Side-chain changes in a nanobody against a response regulator receiver domain

The target is a response regulator receiver domain-containing protein from Thiotrichales: MEQALIILLVEDETTYAQLLELFLLDYGHQIHKAHNLADAQQLLENKFDLLITDMNLPDGDGNQLVQLAREKWPDLAVIFMTGYMNNVKISNKIDQENKTFFFKKPFSLKQLLEGISLITQQPHCE

The starting binder is a nanobody (VHH): EVQLVESGGGLVQAGGSLRLSCVASGISSSLYSSAWYRQPPGNERDWVATIYGENLFYADSVKGRFTVSRDNAKNTLYLQMNSLEPEDTATYYCWDMFDNIWGQGTLVTVSS

Modelled complex:
Amino acid sequence: MEQALIILLVEDETTYAQLLELFLLDYGHQIHKAHNLADAQQLLENKFDLLITDMNLPDGDGNQLVQLAREKWPDLAVIFMTGYMNNVKISNKIDQENKTFFFKKPFSLKQLLEGISLITQQPHCE
Amino acid sequence: EVQLVESGGGLVQAGGSLRLSCVASGISSSLYSSAWYRQPPGNERDWVATIYGENLFYADSVKGRFTVSRDNAKNTLYLQMNSLEPEDTATYYCWDMFDNIWGQGTLVTVSS
Repeated sequence: MEQALIILLVEDETTYAQLLELFLLDYGHQIHKAHNLADAQQLLENKFDLLITDMNLPDGDGNQLVQLAREKWPDLAVIFMTGYMNNVKISNKIDQENKTFFFKKPFSLKQLLEGISLITQQPHCE
Repeated sequence: EVQLVESGGGLVQAGGSLRLSCVASGISSSLYSSAWYRQPPGNERDWVATIYGENLFYADSVKGRFTVSRDNAKNTLYLQMNSLEPEDTATYYCWDMFDNIWGQGTLVTVSS
């Protein structure tokens, strides 16, 4: 049974955000949207299971948003969306210690679901 | 194996129209979640339009000029492009968004 998540989606292209919202809603999640860093920061006064954010936002850097969010919510799972990847190792790496995943746009819906599943599952020591 | 083949590109005058087609073939092929992207010369691929089930989504730059549609009987995705501008010049790609399958592209050139 897939666990329903409360997701904050931060994407400055509003129509693309609506598409992703619809997709994630179809998979049983609850979605809150923001289109810039300031609005996202306001919404992050509440707890979310997952933050999906553009790396580049009109009023700042998605990294800044995540750093501020994780001061309050250290275990917040994060997916970054980026149009530019100048470090291939980061683009192909899950930082399981920080519950962070990176996607280069455009990415498939299947990749998004797999990434969500991977970073929101608890690590299990064998 | 699913394959996507675009067609319908060509040279057109500004203000003109073109209709692009994307035919999907192969076992379990579906265009339920499909998109058009375009790559202008020397640039990254830009999102153009998406069809997701019965929902249609358009980039701001093409709203009111472009229409995406799907014919399930022919397993074909369409992009109707009207009021073309030189800035629409690009290679247009069809994309199966769920399975991450791209077509090879069809070139559209809009002359002024």

The target site combines a helical surface from T14 to Y27 with a loop and helix from P106 to L113. The binder's CDR2 faces the first region and its CDR3 mainly the second, with framework residues alongside. Numbering is sequential along each chain, not by an antibody scheme. All structures and changes in binding described here are computed, not measured. Each trial alters the parent, the best design up to that point.

Does W95M strengthen or weaken the complex with the target?

Prediction: It strengthens it, and M95 is kept. In CDR3, W95 lies against target P106, F107 and S108, while M95 meets only S108. Binder W47 gains target Y16 and binder M97 gains target L19, although binder Y52 loses target L109. The slimmer, flexible side chain may let its neighbours settle better.

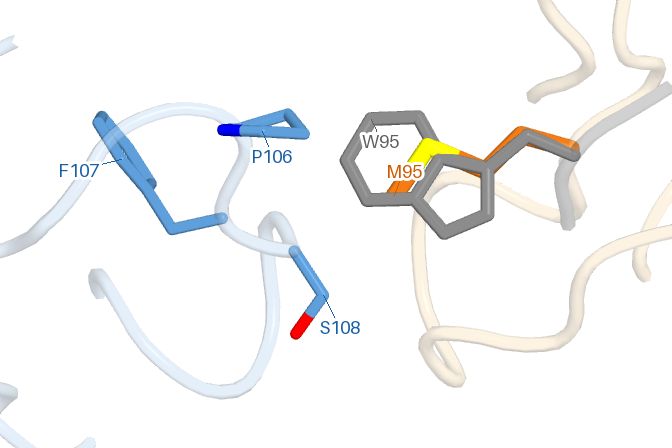
W95M beside target P106, F107 and S108, with the old side chain gray, the new one orange and target residues blue. Only one of the repeated predictions is pictured each time, with dashes for its possible hydrogen bonds; the description keeps to bonds found in a majority of the models.

Does the Y58K variant bind more tightly than the parent?

Prediction: Yes, and K58 is carried forward. Either residue at this CDR2 position hydrogen bonds to target T15 through its backbone, so the contacts do not explain the gain.

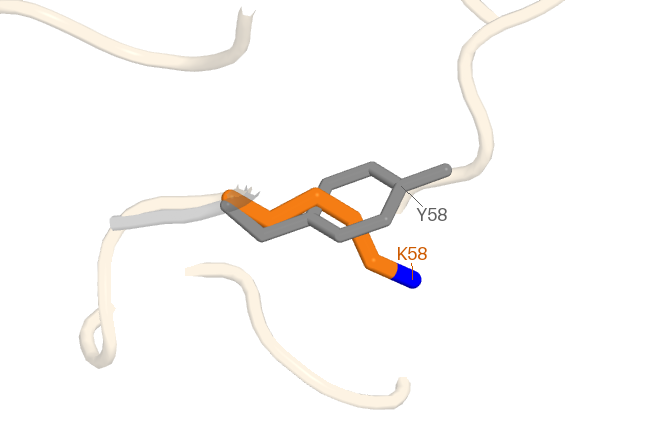
Y58K, with no target residue close enough to be drawn.

How should the F57Y, M97Y variant rank against the parent?

Prediction: Far below it. In CDR2, F57 covers target Q18, L19 and L22, but Y57 loses L19. In CDR3, Y97 retains the contacts of M97 with target L19 and L109. The binder shifts, gaining CDR3 hydrogen bonds but losing several framework contacts. The added bulk may fit poorly, though neither change can be blamed alone.

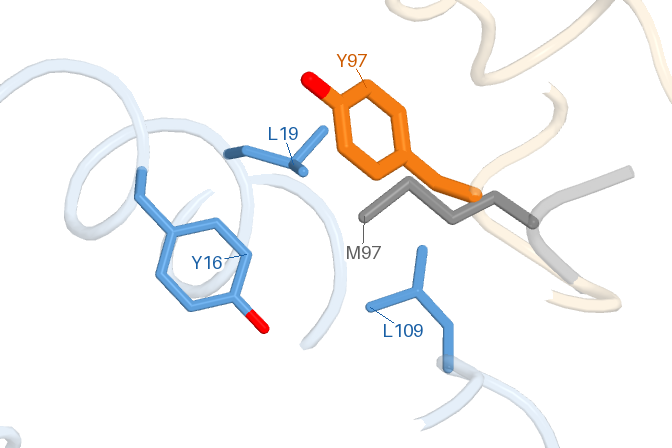
M97Y beside target Y16, L19 and L109.

Does N100D strengthen or weaken the complex?

Prediction: It does neither, and the parent stays. Both CDR3 side chains rest against target S108. They are similar in shape, and the added charge apparently matters little.

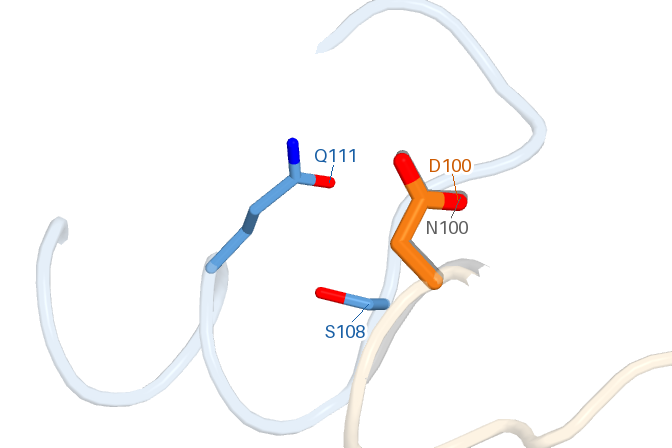
N100D beside target S108 and Q111.

Does the F98H variant bind more tightly than the parent?

Prediction: No; binding is weaker. F98 in CDR3 nestles among target F23, L109, K110 and L113, and its backbone hydrogen bonds to target S108 and K110. H98 only grazes those last two. A smaller, more polar ring probably suits this largely hydrophobic patch less well.

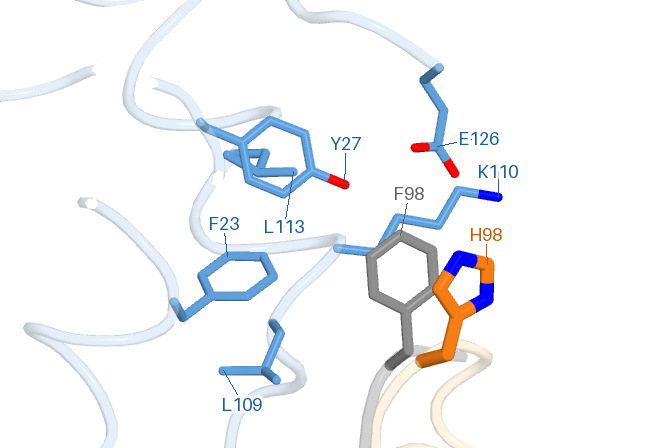
F98H beside target F23, L109, K110 and L113.

How should the T50L, N55F variant rank against the parent?

Prediction: Far below it. Binder position 50 still meets target L19, and position 55 still meets target L22. However, binder Y37, W47 and Y52 lose target P106, Y16 and L19, respectively. One or both of the enlarged CDR2 side chains may crowd the interface.

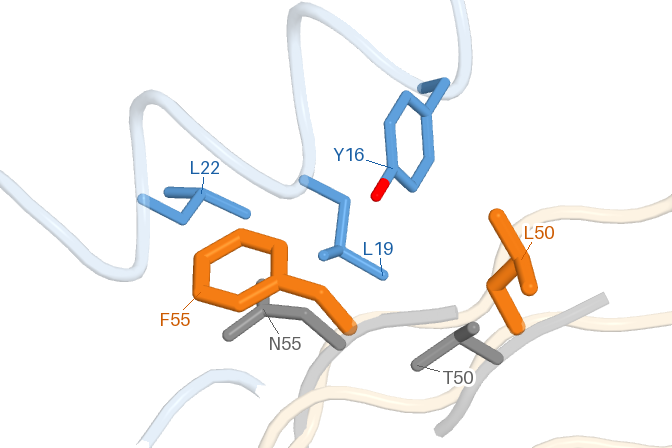
T50L and N55F beside target Y16, L19 and L22.

Does F57S strengthen or weaken the complex?

Prediction: It weakens it greatly. The phenyl ring spans target Q18, L19 and L22, whereas serine only brushes target T15. Binder M95 also loses target S108. The likely cost is leaving two leucines without their hydrophobic cover.

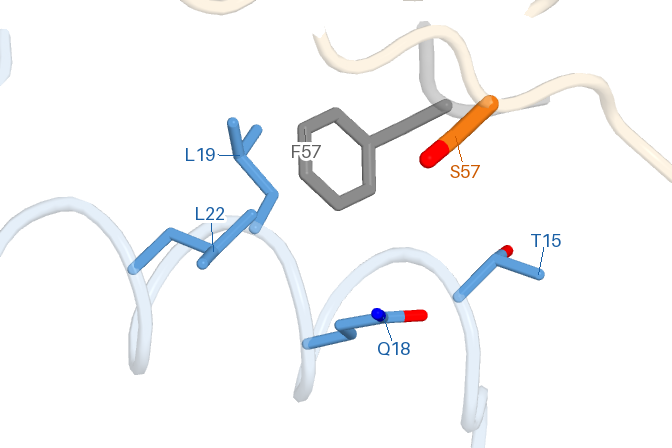
F57S beside target T15, Q18, L19 and L22.

Does the A59N, D99E variant bind more tightly than the parent?

Prediction: No; binding is weaker. In CDR2, A59 skims target E13 and T15, and N59 skims only E13. In CDR3, the longer E99 turns the faint contact of D99 with target K110 into a salt bridge. Binder D60 also gains a hydrogen bond to target T15. These contacts do not explain the loss, and the two changes cannot be separated.

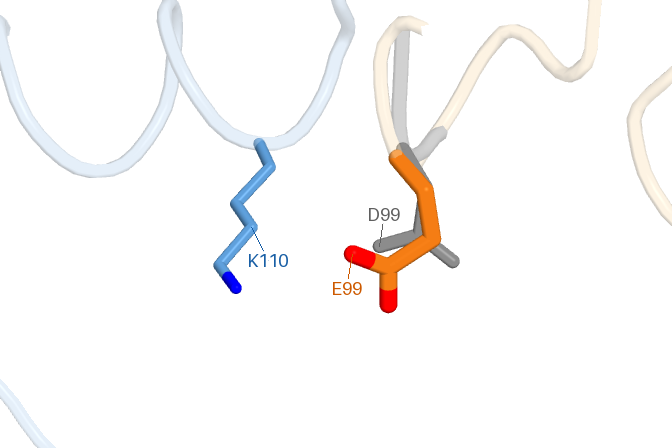
D99E beside target K110.

How should the N55D variant rank against the parent?

Prediction: Level with it, so the parent stays. D55 leans on target L22 just as N55 does, and binder R45 picks up target P106. This CDR2 position seems to tolerate a charge on a side chain of the same size.

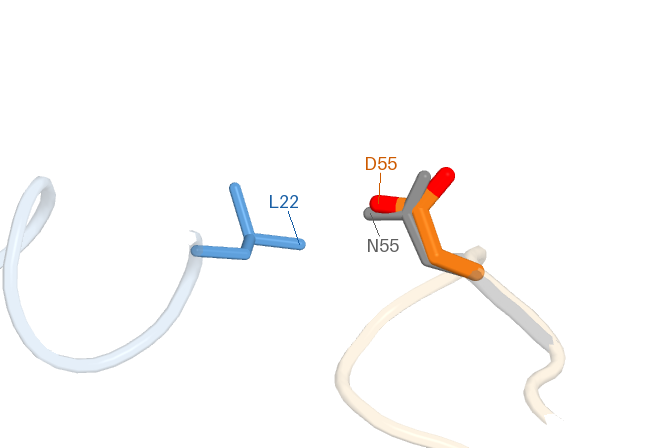
N55D beside target L22.

Do F57S and K58Y together strengthen or weaken the complex?

Prediction: They weaken it greatly. S57 again gives up target Q18, L19 and L22, and the restored Y58 lacks the backbone hydrogen bond from K58 to target T15. The binder moves, loosening its framework contacts. F57S alone is already very costly, so the share due to K58Y is unclear.

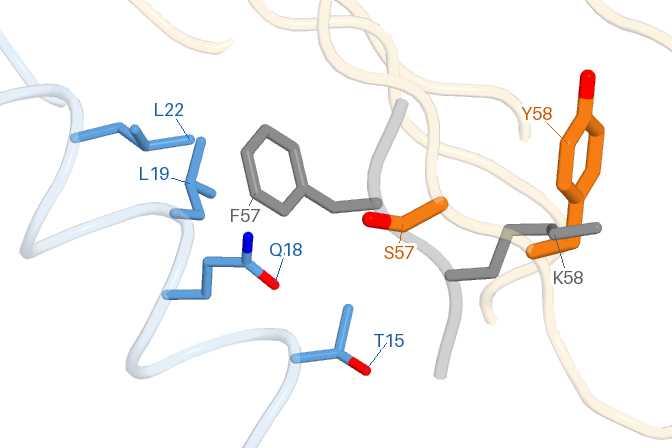
F57S and K58Y beside target T15, Q18, L19 and L22.

Does the F57V variant bind more tightly than the parent?

Prediction: No; binding is far weaker. V57 meets target T15 in place of Q18, L19 and L22, and binder Y52 loses target L19 too. Valine is hydrophobic but appears too short to replace the ring.

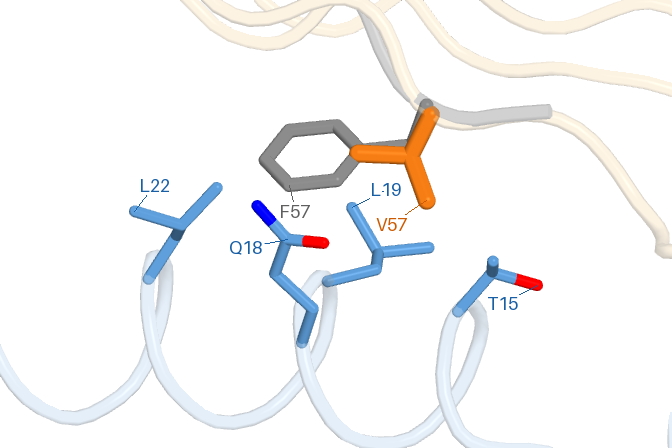
F57V beside target T15, Q18, L19 and L22.

How should the S33L, F98M variant rank against the parent?

Prediction: Above it, and both changes join M95 and K58 in the new parent. In CDR1, S33 hardly reaches target L109, while L33 presses against both L109 and F23. Compared with F98, M98 keeps target F23 and K110, including the backbone hydrogen bond to K110, but gives up L109, L113 and the bond to S108. The two nonpolar side chains may share the patch well, though neither is tested alone.

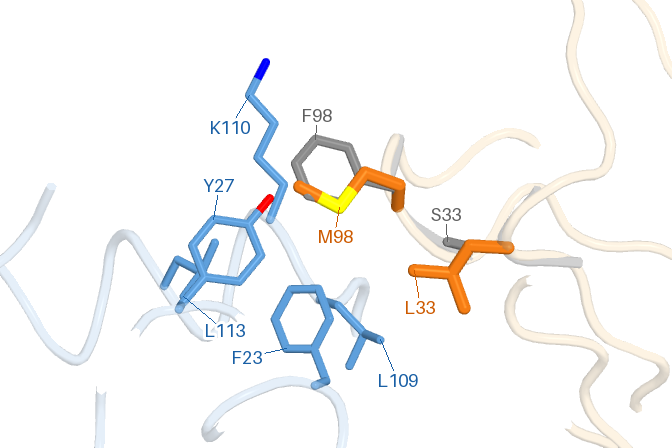
S33L and F98M beside target F23, L109, K110 and L113.

Does Y52D strengthen or weaken the complex?

Prediction: It weakens it greatly. Y52 in CDR2 lies across target L19, L22 and F23 and hydrogen bonds to target D26. D52 holds no lasting contact, and binder L33 and N55 lose target F23 and L22, respectively. Aspartate probably cannot cover this hydrophobic surface, and its charge is a poor match for D26.

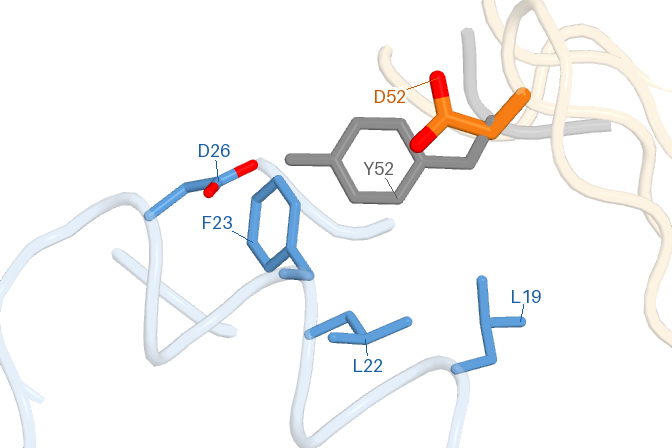
Y52D beside target L19, L22, F23 and D26.

Does the L33H, F57L variant bind more tightly than the parent?

Prediction: No; binding is weaker. H33 abandons the contacts of L33 with target F23 and L109, while L57 still reaches target Q18, L19 and L22, as F57 does. The contacts point toward the polar histidine, but the smaller leucine may also contribute.

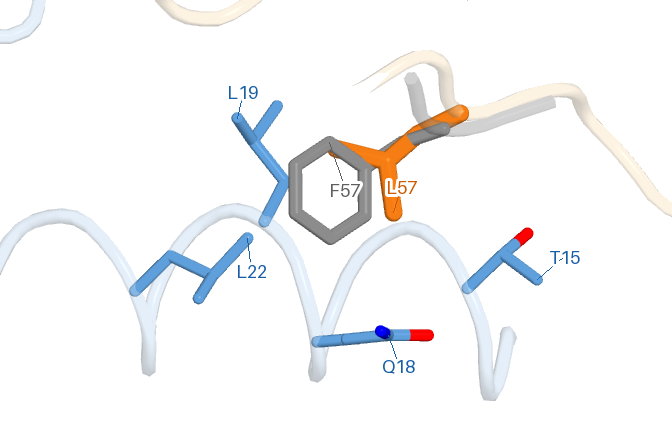
F57L beside target T15, Q18, L19 and L22.

How should the D99N variant rank against the parent?

Prediction: Level with it, and D99 stays. Both side chains make only glancing contact with target S108 and K110, suggesting that the negative charge adds little here.

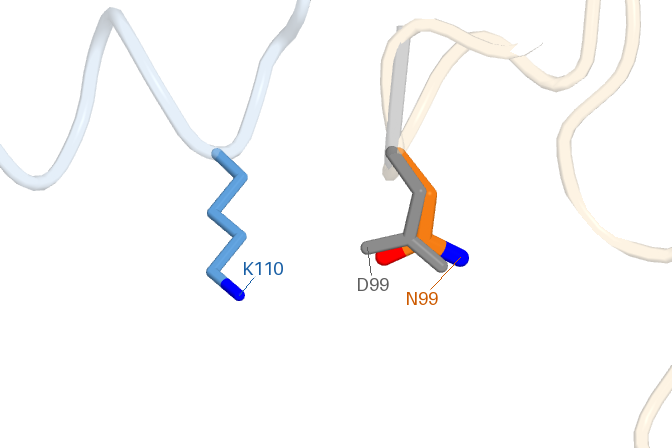
D99N beside target K110.

Does F57M strengthen or weaken the complex?

Prediction: It weakens it. M57 keeps target L19 and L22 but trades Q18 for T15, and binder K63 gains a hydrogen bond to target T15. The loss is milder than with serine or valine, plausibly because methionine reaches both leucines, though without the broad face of a ring.

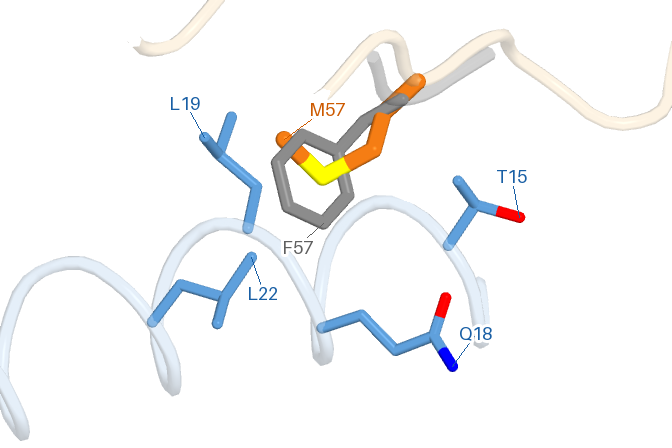
F57M beside target T15, Q18, L19 and L22.

Does the L33E, A59Y variant bind more tightly than the parent?

Prediction: No; binding is far weaker. E33 loses hold of target F23 and L109, while Y59 makes fuller contact with target E13 than A59 does. The salt bridge from binder E44 to target K104 disappears, along with other framework contacts. A charge likely suits the hydrophobic patch poorly, but the bulky tyrosine may share the blame.

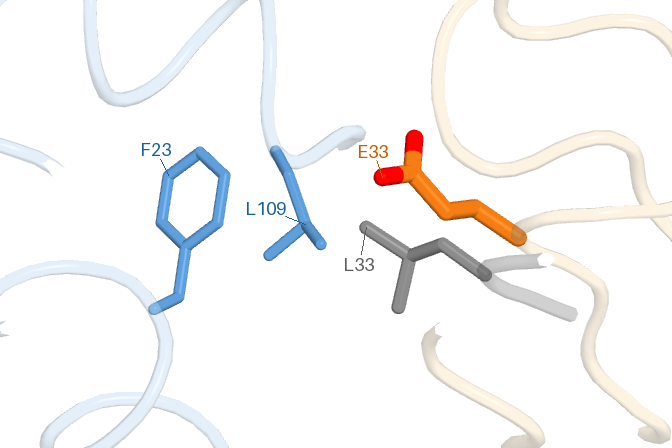
L33E beside target F23 and L109.

How should N100D rank against the parent, which now carries L33 and M98?

Prediction: Level with it, so N100 stays. As before, asparagine and aspartate both sit against target S108, with no other change in contacts.

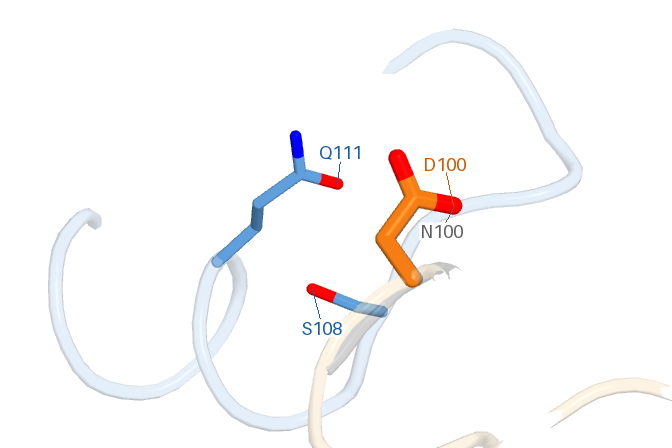
N100D beside target S108 and Q111.

The best design overall carries S33L, Y58K, W95M and F98M, and is predicted to bind far better than the start: EVQLVESGGGLVQAGGSLRLSCVASGISSSLYLSAWYRQPPGNERDWVATIYGENLFKADSVKGRFTVSRDNAKNTLYLQMNSLEPEDTATYYCMDMMDNIWGQGTLVTVSS

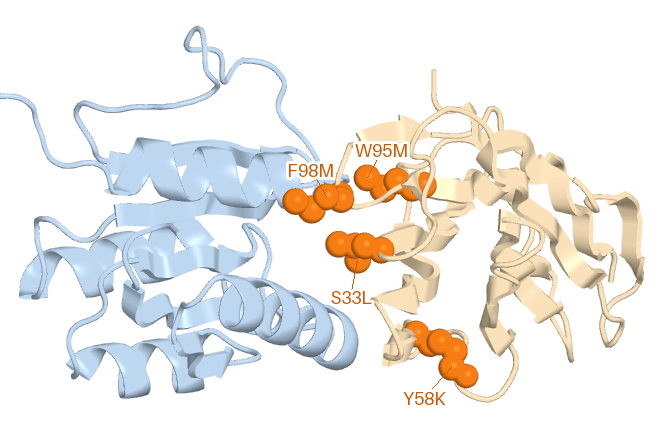
The whole final complex, with the target pale blue, the binder pale orange and the side chains changed by S33L, Y58K, W95M and F98M as orange spheres.

The predictions favor a binder that covers target L19, L22, F23 and L109 with well-fitted hydrophobic side chains. Binder F57 and Y52 are central: position 57 does best with a phenyl ring, and tyrosine at 52 combines nonpolar contact with a hydrogen bond to target D26. The pairing of L33 and M98 is favored around target F23, next to M97, whose backbone bonds to target L109. Methionine is preferred over tryptophan at 95, and lysine over tyrosine at 58, the latter for no evident reason. Framework residues complete the modelled interface, with binder W47 against the first target helix and Y37, R45 and W102 against target P106.

The predictions argue against short side chains at binder 57, aspartate at 52 and histidine at 98. Less certainly, since the evidence comes from paired changes, they disfavor polar residues at 33 and extra bulk at 50, 55, 59 and 97. Swaps between asparagine and aspartate at 55, 99 and 100 are expected to make little difference.